# Editing a nanobody against an ABM domain-containing protein

The target is an ABM domain-containing protein: MNALFATTPEPPYYAAIFTSQRHAGDQGYAAMADRMAELASQQPGYLGAESTRDAQGFGITVSYWVSEAAIHHWKQHAEHQIAQATGHTTWYEHFEVRIAKVERAYRKPA

The starting nanobody, numbered sequentially along its chain, is: QVQLQESGGGVVGPGGSLRLACAFSGRTSSIKFYAWFRQTPGEERDFVAAINKKTGWTSYGDFVEGRFTITRDNAKNTVNLQMNFLKPEDTADYYCAALVRPSPSRLEMYWGQGTQVTVSS

In silico complex, binder last:
């Protein structure tokens, strides 16, 4: 394990905050999540991401972007990919998405 | 580091076209994507377009509505913004930019000096 922390440029930029509760069982989730993370990293405007999920399936992913437009384009692309790939049950009991502007940031001094 | 030089701004009537260009020099191998932003006085910078250096994938601000096209030439380290069907609302300073990753732990945005585009009614 190397970088758990995104390395973002100086603000301003935008954060897309995805908070979710998974159903039990994988049902293809891990493989698709890996593919979507790789695809996101290739989008113009992507600045990084941080993610964690506990043993009970509660997870938070924050992705960082240069603009709201970049987030919107990514969301549409991701939804299209998932719709094409899935005819199965949903992975989430519940999820919420919040979009925020990051105006200031600091980090622990080295 | 990376240096940026913009060109192509000017004055045009409504419905007209302009082509902006930006040349990048220096340590360009660490560039991840190129971008254009614009700014009017007293406002924050507004995202116009971006293109991923490696893949060529593009993203545009909603206000573009298909009127602008970003392209890049990796051999020349240049990026262009073709702007068609210009409206008075497009009047702004346009900035080219690059997202640069010089090391695994650093990510930096470099900015040009800006070029003025004026669409007079």
């Amino acid at each position: 394990m190397n970088a758990l922390f995104a390395t973002t440029p100086e603000p301003p930029y935008y954060a897309a905050i995805f908070t979710s509760q998974r159903h039990a069982g994988d049902q293809g989730y891990a493989a698709m999540a890996d593919r979507m993370a790789e695809l996101a990293s290739q989008q113009p405007g992507y600045l990084g991401a941080e993610s964690t999920r506990d043993a009970q399936g509660f997870g938070i992913t924050v992705s960082y972007w240069v603009s709201e437009a970049a987030i919107h384009h990514w969301k549409q692309h991701a939804e299209h990919q998932i719709a094409q790939a899935t005819g199965h049950t949903t992975w989430y009991e519940h999820f919420e998405v919040r979009i925020a502007k990051v105006e200031r940031a600091y980090r622990k001094p080295a | 580091q990376v240096q940026l030089q913009e060109s192509g701004g000017g004055v045009v009537g409504p419905g007209g076209s302009l082509r902006l260009a930006c040349a990048f020099s220096g340590r360009t191998s660490s560039i991840k994507f190129y971008a254009w932003f614009r700014q009017t006085p007293g406002e924050e910078r507004d995202f116009v377009a971006a293109i991923n250096k490696k893949t060529g994938w593009t993203s545009y601000g909603d206000f573009v509505e298909g009127r602008f096209t970003i392209t890049r030439d990796n051999a020349k380290n240049t990026v262009n913004l073709q702007m068609n069907f210009l409206k008075p609302e497009d009047t702004a300073d346009y900035y080219c930019a690059a997202l640069v990753r010089p090391s695994p732990s650093r990510l930096e945005m470099y900015w040009g000096q800006g070029t003025q585009v004026t669409v007079s009614s």

Every structure and binding outcome described here is computed rather than measured.

## Round 1: F33L

Problem: The binder's Phe33, in CDR1, rests against target Pro44, Gly45 and Val66. What happens when it becomes leucine?

Solution: The modelled interaction gets weaker, and the parent sequence keeps Phe33. No reliable binding arrangement emerges with leucine, which suggests that this patch needs the broad aromatic ring and that hydrophobicity alone is insufficient.

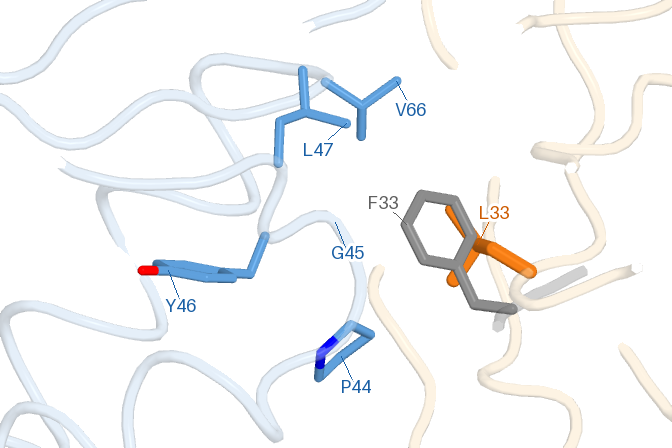
F33L is shown with the old side chain in gray, the new one in orange, and target Pro44, Gly45, Tyr46, Leu47 and Val66 in blue. Dashes in these pictures mark polar contacts in a single prediction; the text follows the consensus of the predictions, so the two can differ.

## Round 2: T55N and W57I

Problem: In the binder's CDR2, Thr55 grazes target Gln42, while Trp57 lies against target Leu39, Gln42 and Gln43. How do T55N and W57I fare together?

Solution: The pair is predicted to be harmless but brings no gain, so neither edit is kept. Asn55 only brushes target Gln42, Ile57 meets target Pro44 instead of tryptophan's partners, and binder Arg101 loses its hydrogen bond to target Thr7. The edits could be individually neutral or could cancel out.

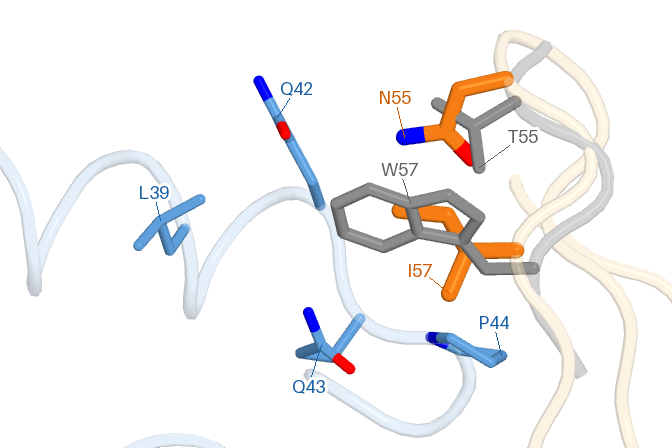
T55N and W57I are shown with target Leu39, Gln42, Gln43 and Pro44.

## Round 3: T55N

Problem: Binder Thr55 still makes only glancing contact with target Gln42. What does T55N do alone?

Solution: This edit is computed to be favorable and enters the parent sequence. Asn55 hydrogen-bonds to the backbone of target Gln42, probably because its amide reaches farther than threonine's hydroxyl. The comparison implies that W57I cancels this benefit in round 2.

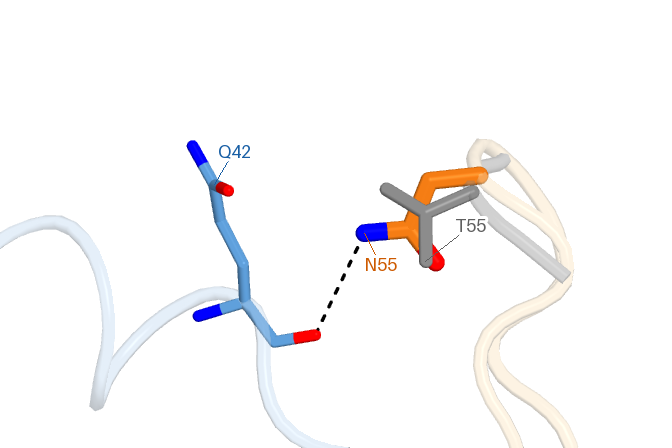
T55N is shown beside target Gln42.

## Round 4: N55T and W57Y

Problem: Binder Asn55 bonds to the backbone of target Gln42, and binder Trp57 now covers target Gln42, Gln43 and Pro44. What follows from combining N55T with W57Y?

Solution: The combination is predicted to be harmful and is dropped. Tyr57 keeps tryptophan's partners, while Thr55 touches target Gln42 without the hydrogen bond. Undoing the previous gain may be enough to explain this, so tyrosine's own effect remains unclear.

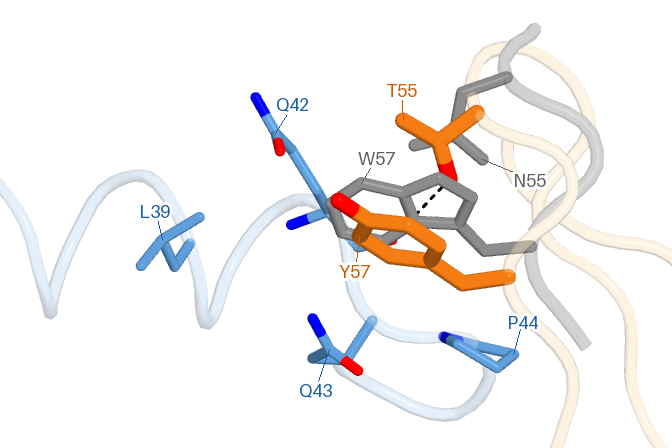
N55T and W57Y appear with target Leu39, Gln42, Gln43 and Pro44.

## Round 5: S59M

Problem: Ser59, in the binder's CDR2, scarcely reaches target Pro44, Ala70 and His73. How does methionine compare?

Solution: The modelled interaction gets stronger, and S59M is carried forward. Met59 settles against those same residues, so its long, flexible, nonpolar side chain probably fills space that serine leaves between the target's loop and helix. Binder Trp57 also gains contact with target Leu39, while binder Phe47 loses target Ala69.

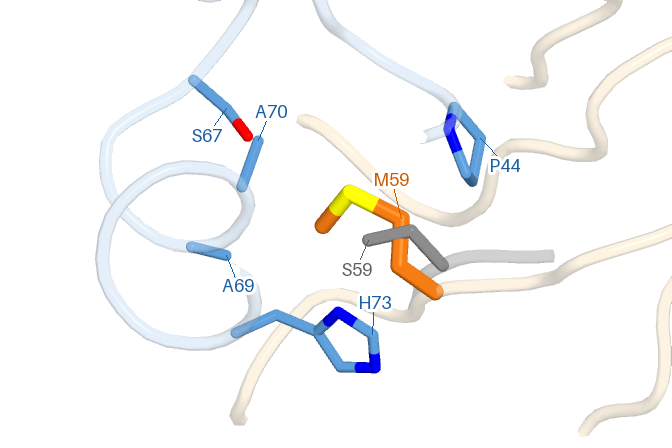
S59M is shown with target Pro44, Ser67, Ala69, Ala70 and His73.

## Round 6: N55S

Problem: Binder Asn55 hydrogen-bonds to the backbone of target Gln42. What is the effect of serine, another polar residue?

Solution: N55S is computed to be unfavorable, so Asn55 stays. Serine only skims target Gln42, and binder Phe33 loses its packing against target Pro44. Like threonine, serine seems too short to make the backbone bond.

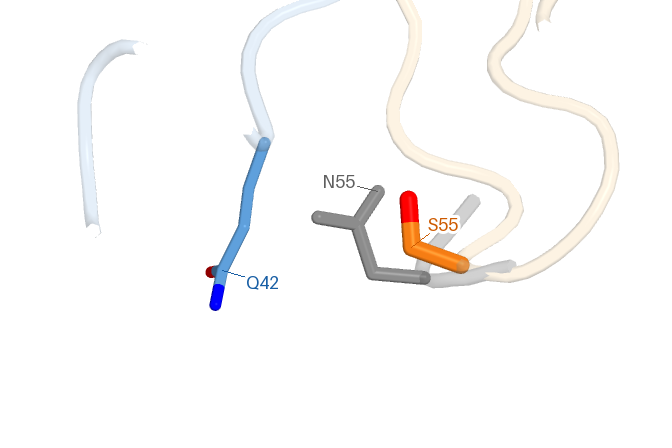
N55S appears next to target Gln42.

## Round 7: M109I

Problem: Met109, in the binder's CDR3, lightly touches target Pro9 and Val66. What does isoleucine do here?

Solution: The edit is predicted to be harmful and is set aside. Ile109 packs against target Pro9, but binder Phe33 loses target Leu47 and binder Asn55 loses its bond to target Gln42. The branched side chain may gain its local contact by shifting the wider interface.

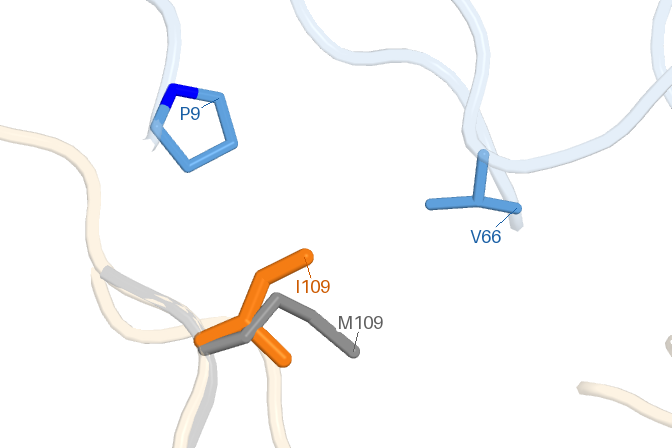
M109I is shown with target Pro9 and Val66.

## Round 8: N52T

Problem: Asn52, in the binder's CDR2, hydrogen-bonds to the backbone of target Gln42 and leans on target Pro44. How does threonine fare?

Solution: The modelled interaction stays about the same, and the parent sequence keeps Asn52. Thr52 holds on to target Pro44, although binder Phe33 loses that contact and neither binder position 52 nor 55 now bonds to target Gln42. Those bonds seem dispensable in this setting, perhaps because threonine's packing compensates.

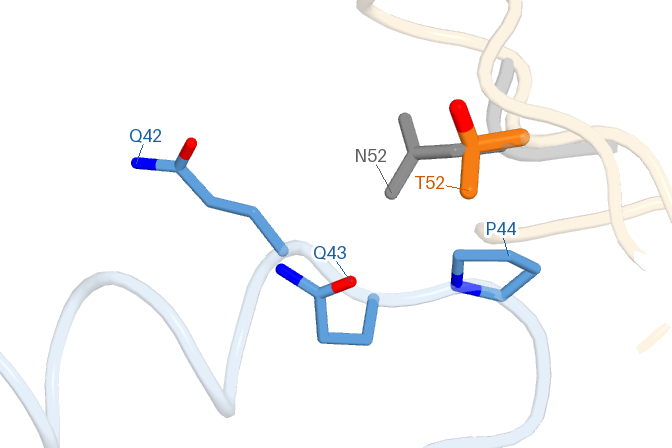
N52T appears with target Gln42, Gln43 and Pro44.

## Round 9: S105T

Problem: Ser105, in the binder's CDR3, just brushes target Thr7. Does threonine's extra methyl group matter?

Solution: S105T is predicted to be harmless, with no advantage, and is not adopted. Thr105 touches target Thr7 just as faintly, so the methyl group probably finds little to pack against.

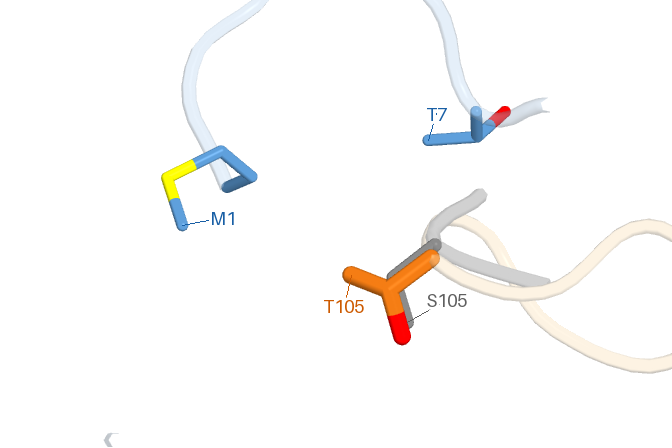
S105T is shown with target Met1 and Thr7.

## Round 10: L107F

Problem: Leu107, in the binder's CDR3, nestles against target Thr7, Thr8, Pro9 and Leu47. What happens with phenylalanine?

Solution: The modelled interaction gets much weaker, and the edit is rejected. The binder can no longer be placed on the target with confidence. A plausible reason is that the larger, rigid ring does not fit the space leucine occupies.

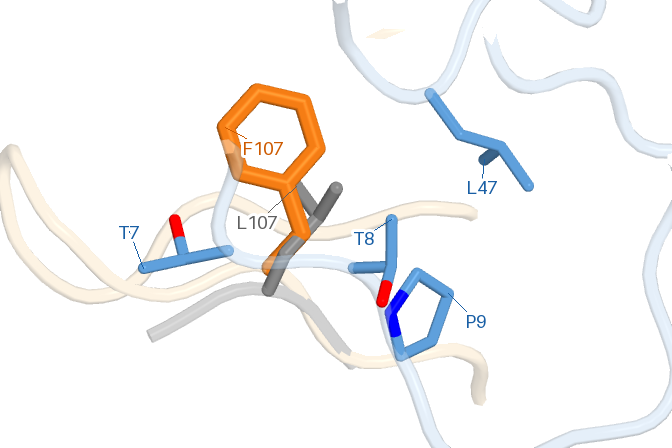
L107F appears with target Thr7, Thr8, Pro9 and Leu47.

## Round 11: K53L and T58S

Problem: In the binder's CDR2, Lys53 has no consistent target contact and Thr58 grazes target Pro44. What comes of making K53L and T58S together?

Solution: The pair is computed to be favorable, and both edits join the parent sequence. Leu53 also lacks a steady partner, and Ser58 only skims target Pro44 and His73. These contacts do not explain the gain, and neither edit can be credited separately.

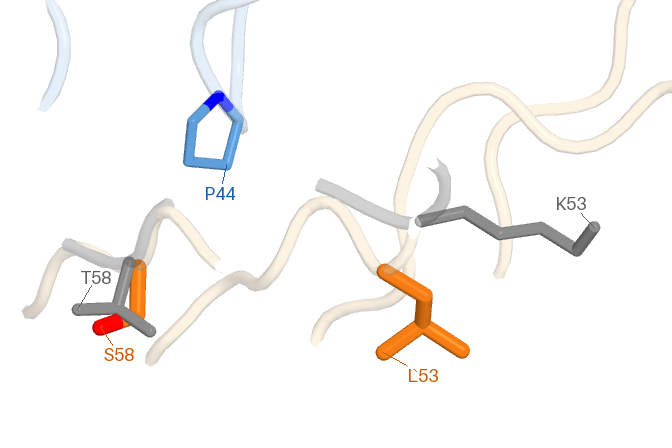
K53L and T58S are shown with target Pro44.

## Round 12: S30G

Problem: Ser30, in the binder's CDR1, makes no lasting contact with the target. What does replacing it with glycine do?

Solution: The change is computed to be neutral, and Ser30 remains. Gly30 has no steady contact either, so there is probably little here to gain or lose by removing the side chain.

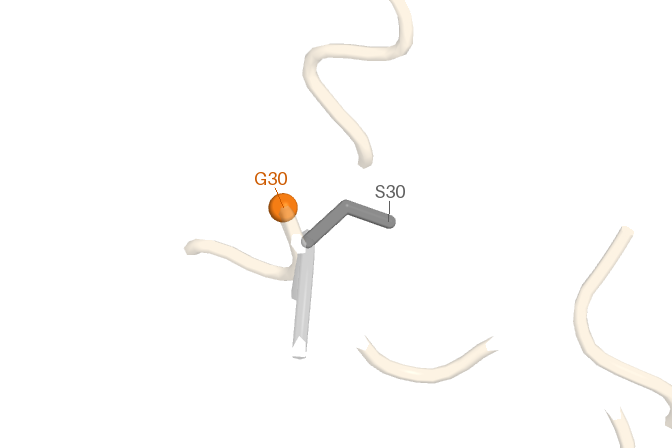
S30G is shown with no target residue near enough to be drawn.

## Round 13: A50L

Problem: Ala50, in the binder's CDR2, sits against target Pro44. How does the larger leucine perform?

Solution: A50L is predicted to be harmful and is discarded. Leu50 still meets target Pro44, but binder Phe33 loses that contact. In the binder's framework, Phe37 and Phe47 both lose target Val66, although Phe47 gains target Ala69. The added bulk likely pushes the target away from these aromatic rings.

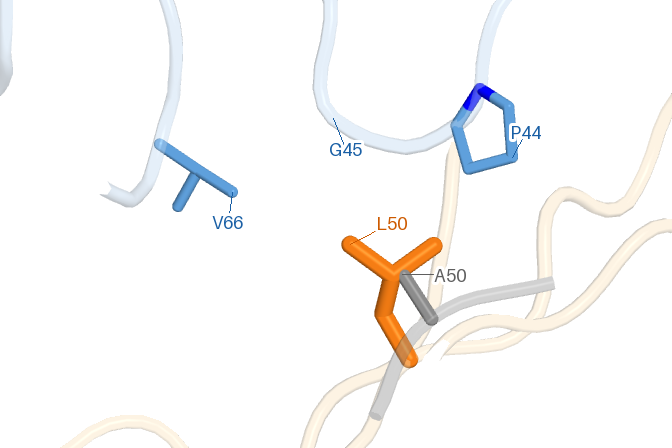
A50L appears with target Pro44, Gly45 and Val66.

## Round 14: N52S

Problem: Binder Asn52 bonds to the backbone of target Gln42 and rests on target Pro44. What does serine do in its place?

Solution: With serine the modelled interaction gets weaker, so Asn52 is retained. Ser52 touches target Pro44 but lacks the hydrogen bond, and binder Ala50 loses its contact with that proline. Since threonine gives up the same bond at no apparent cost, serine's smaller bulk may be what makes the difference.

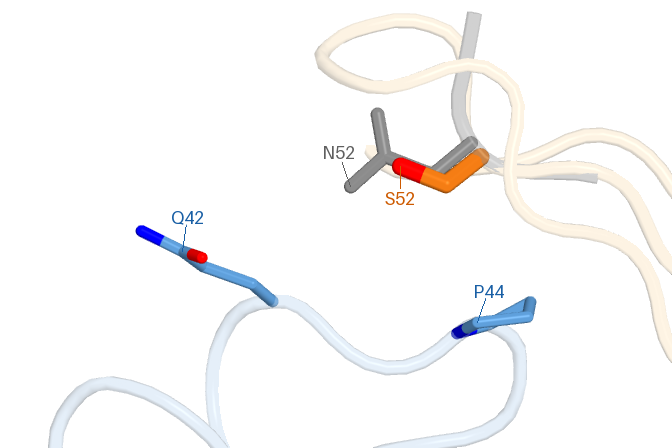
N52S is shown with target Gln42 and Pro44.

## Round 15: L107V

Problem: Binder Leu107 contacts target Thr7, Thr8, Pro9 and Leu47. What is the result of shortening it to valine?

Solution: L107V is predicted to be helpful and becomes part of the parent sequence. Val107 gives up target Leu47 but keeps the other partners. Binder Arg101 gains hydrogen bonds to the backbones of target Thr7 and Leu47, and the backbone of binder Pro104 bonds to target Thr7. A smaller side chain probably lets CDR3 sit closer, which also fits the poor result with phenylalanine.

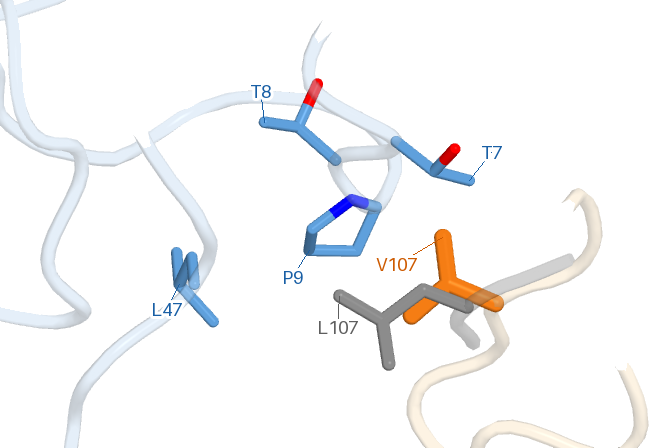
L107V is shown with target Thr7, Thr8, Pro9 and Leu47.

## Round 16: R106K and V107L

Problem: In the binder's CDR3, Arg106 grazes target Thr7, and Val107 lies against target Thr7, Thr8 and Pro9. How do R106K and V107L fare together?

Solution: They are computed to be unfavorable, leaving the parent sequence unchanged. Lys106 only brushes target Thr7, and Leu107 regains target Leu47, but the new hydrogen bonds from binder Arg101 and Pro104 disappear. This mirrors round 15 and points toward the returning leucine, though a contribution from R106K cannot be excluded.

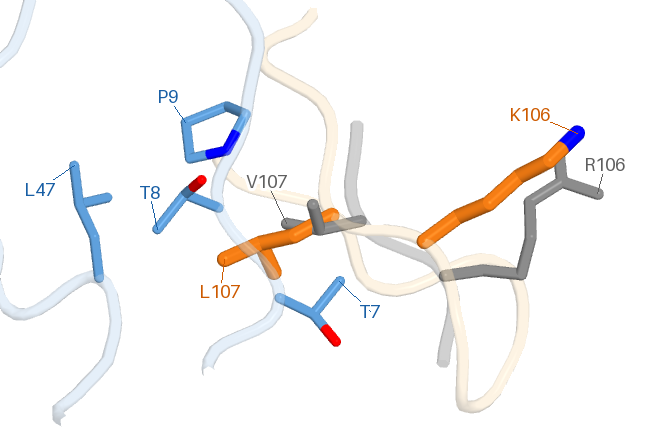
R106K and V107L appear with target Thr7, Thr8, Pro9 and Leu47.

## Round 17: A50P

Problem: Binder Ala50 presents its methyl group to target Pro44. What happens when it becomes proline?

Solution: The edit is predicted to be very harmful, and alanine stays. No dependable model of the complex results. Proline restricts the backbone and removes its amide hydrogen, which may distort the start of CDR2.

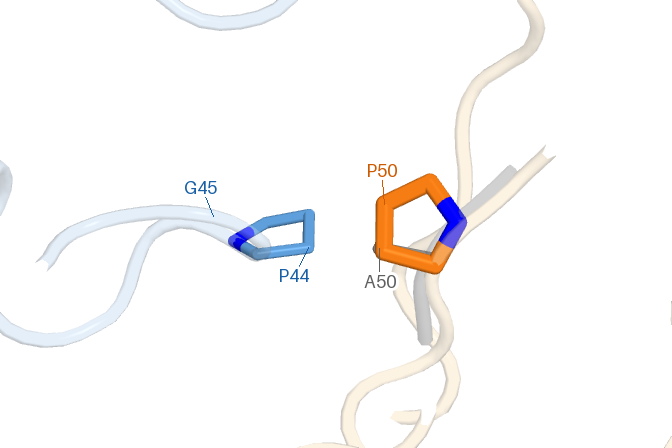
A50P is shown with target Pro44 and Gly45.

## The design with K53L, T55N, T58S, S59M and L107V

The best design overall comes from round 15, and its sequence is: QVQLQESGGGVVGPGGSLRLACAFSGRTSSIKFYAWFRQTPGEERDFVAAINLKNGWSMYGDFVEGRFTITRDNAKNTVNLQMNFLKPEDTADYYCAALVRPSPSRVEMYWGQGTQVTVSS

Its modelled interaction is far stronger than that of the starting nanobody, and its interface is predicted with confidence.

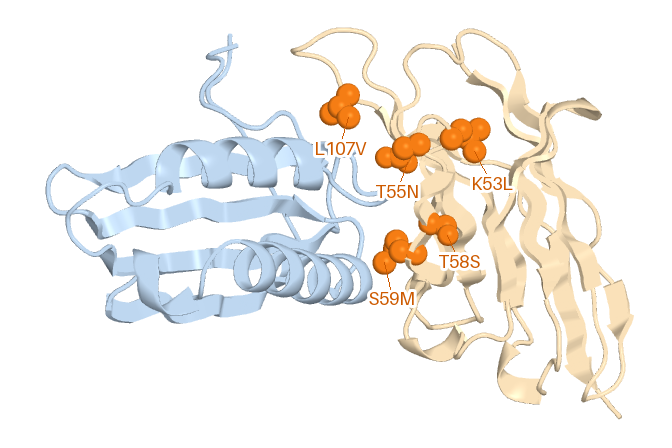
The whole final complex is shown with the target in pale blue, the binder in pale orange and the side chains that differ from the start as orange spheres.

## What does this target want from a binder?

The predictions favor close packing around the target loop at Pro44 and Gly45 and nearby Val66. On the binder, this means aromatic Phe33, small Ala50 and long, nonpolar Met59, which reaches the target helix at Ala69, Ala70 and His73. Binder Trp57 covers target Gln42 to Pro44 and is preferred to isoleucine. Beside it, asparagines at binder positions 52 and 55 bond to the backbone of target Gln42, with threonine tolerated at 52.

Along target Thr7 to Pro9, the predictions favor compact valine at binder position 107, apparently leaving room for binder Arg101 and Pro104 to form hydrogen bonds. Other modelled contacts are untested by edits: binder Glu44 forms a salt bridge with target Lys101, binder Phe47 meets target Val66 and Ser67, and binder Leu99 meets target Pro9 and Leu47.

In the binder, the predictions disfavor leucine at 33, leucine or proline at 50, serine at 52, serine or threonine at 55, phenylalanine at 107 and isoleucine at 109. Extra bulk appears useful where there is a gap to fill, as at 59, and costly where it displaces neighboring contacts.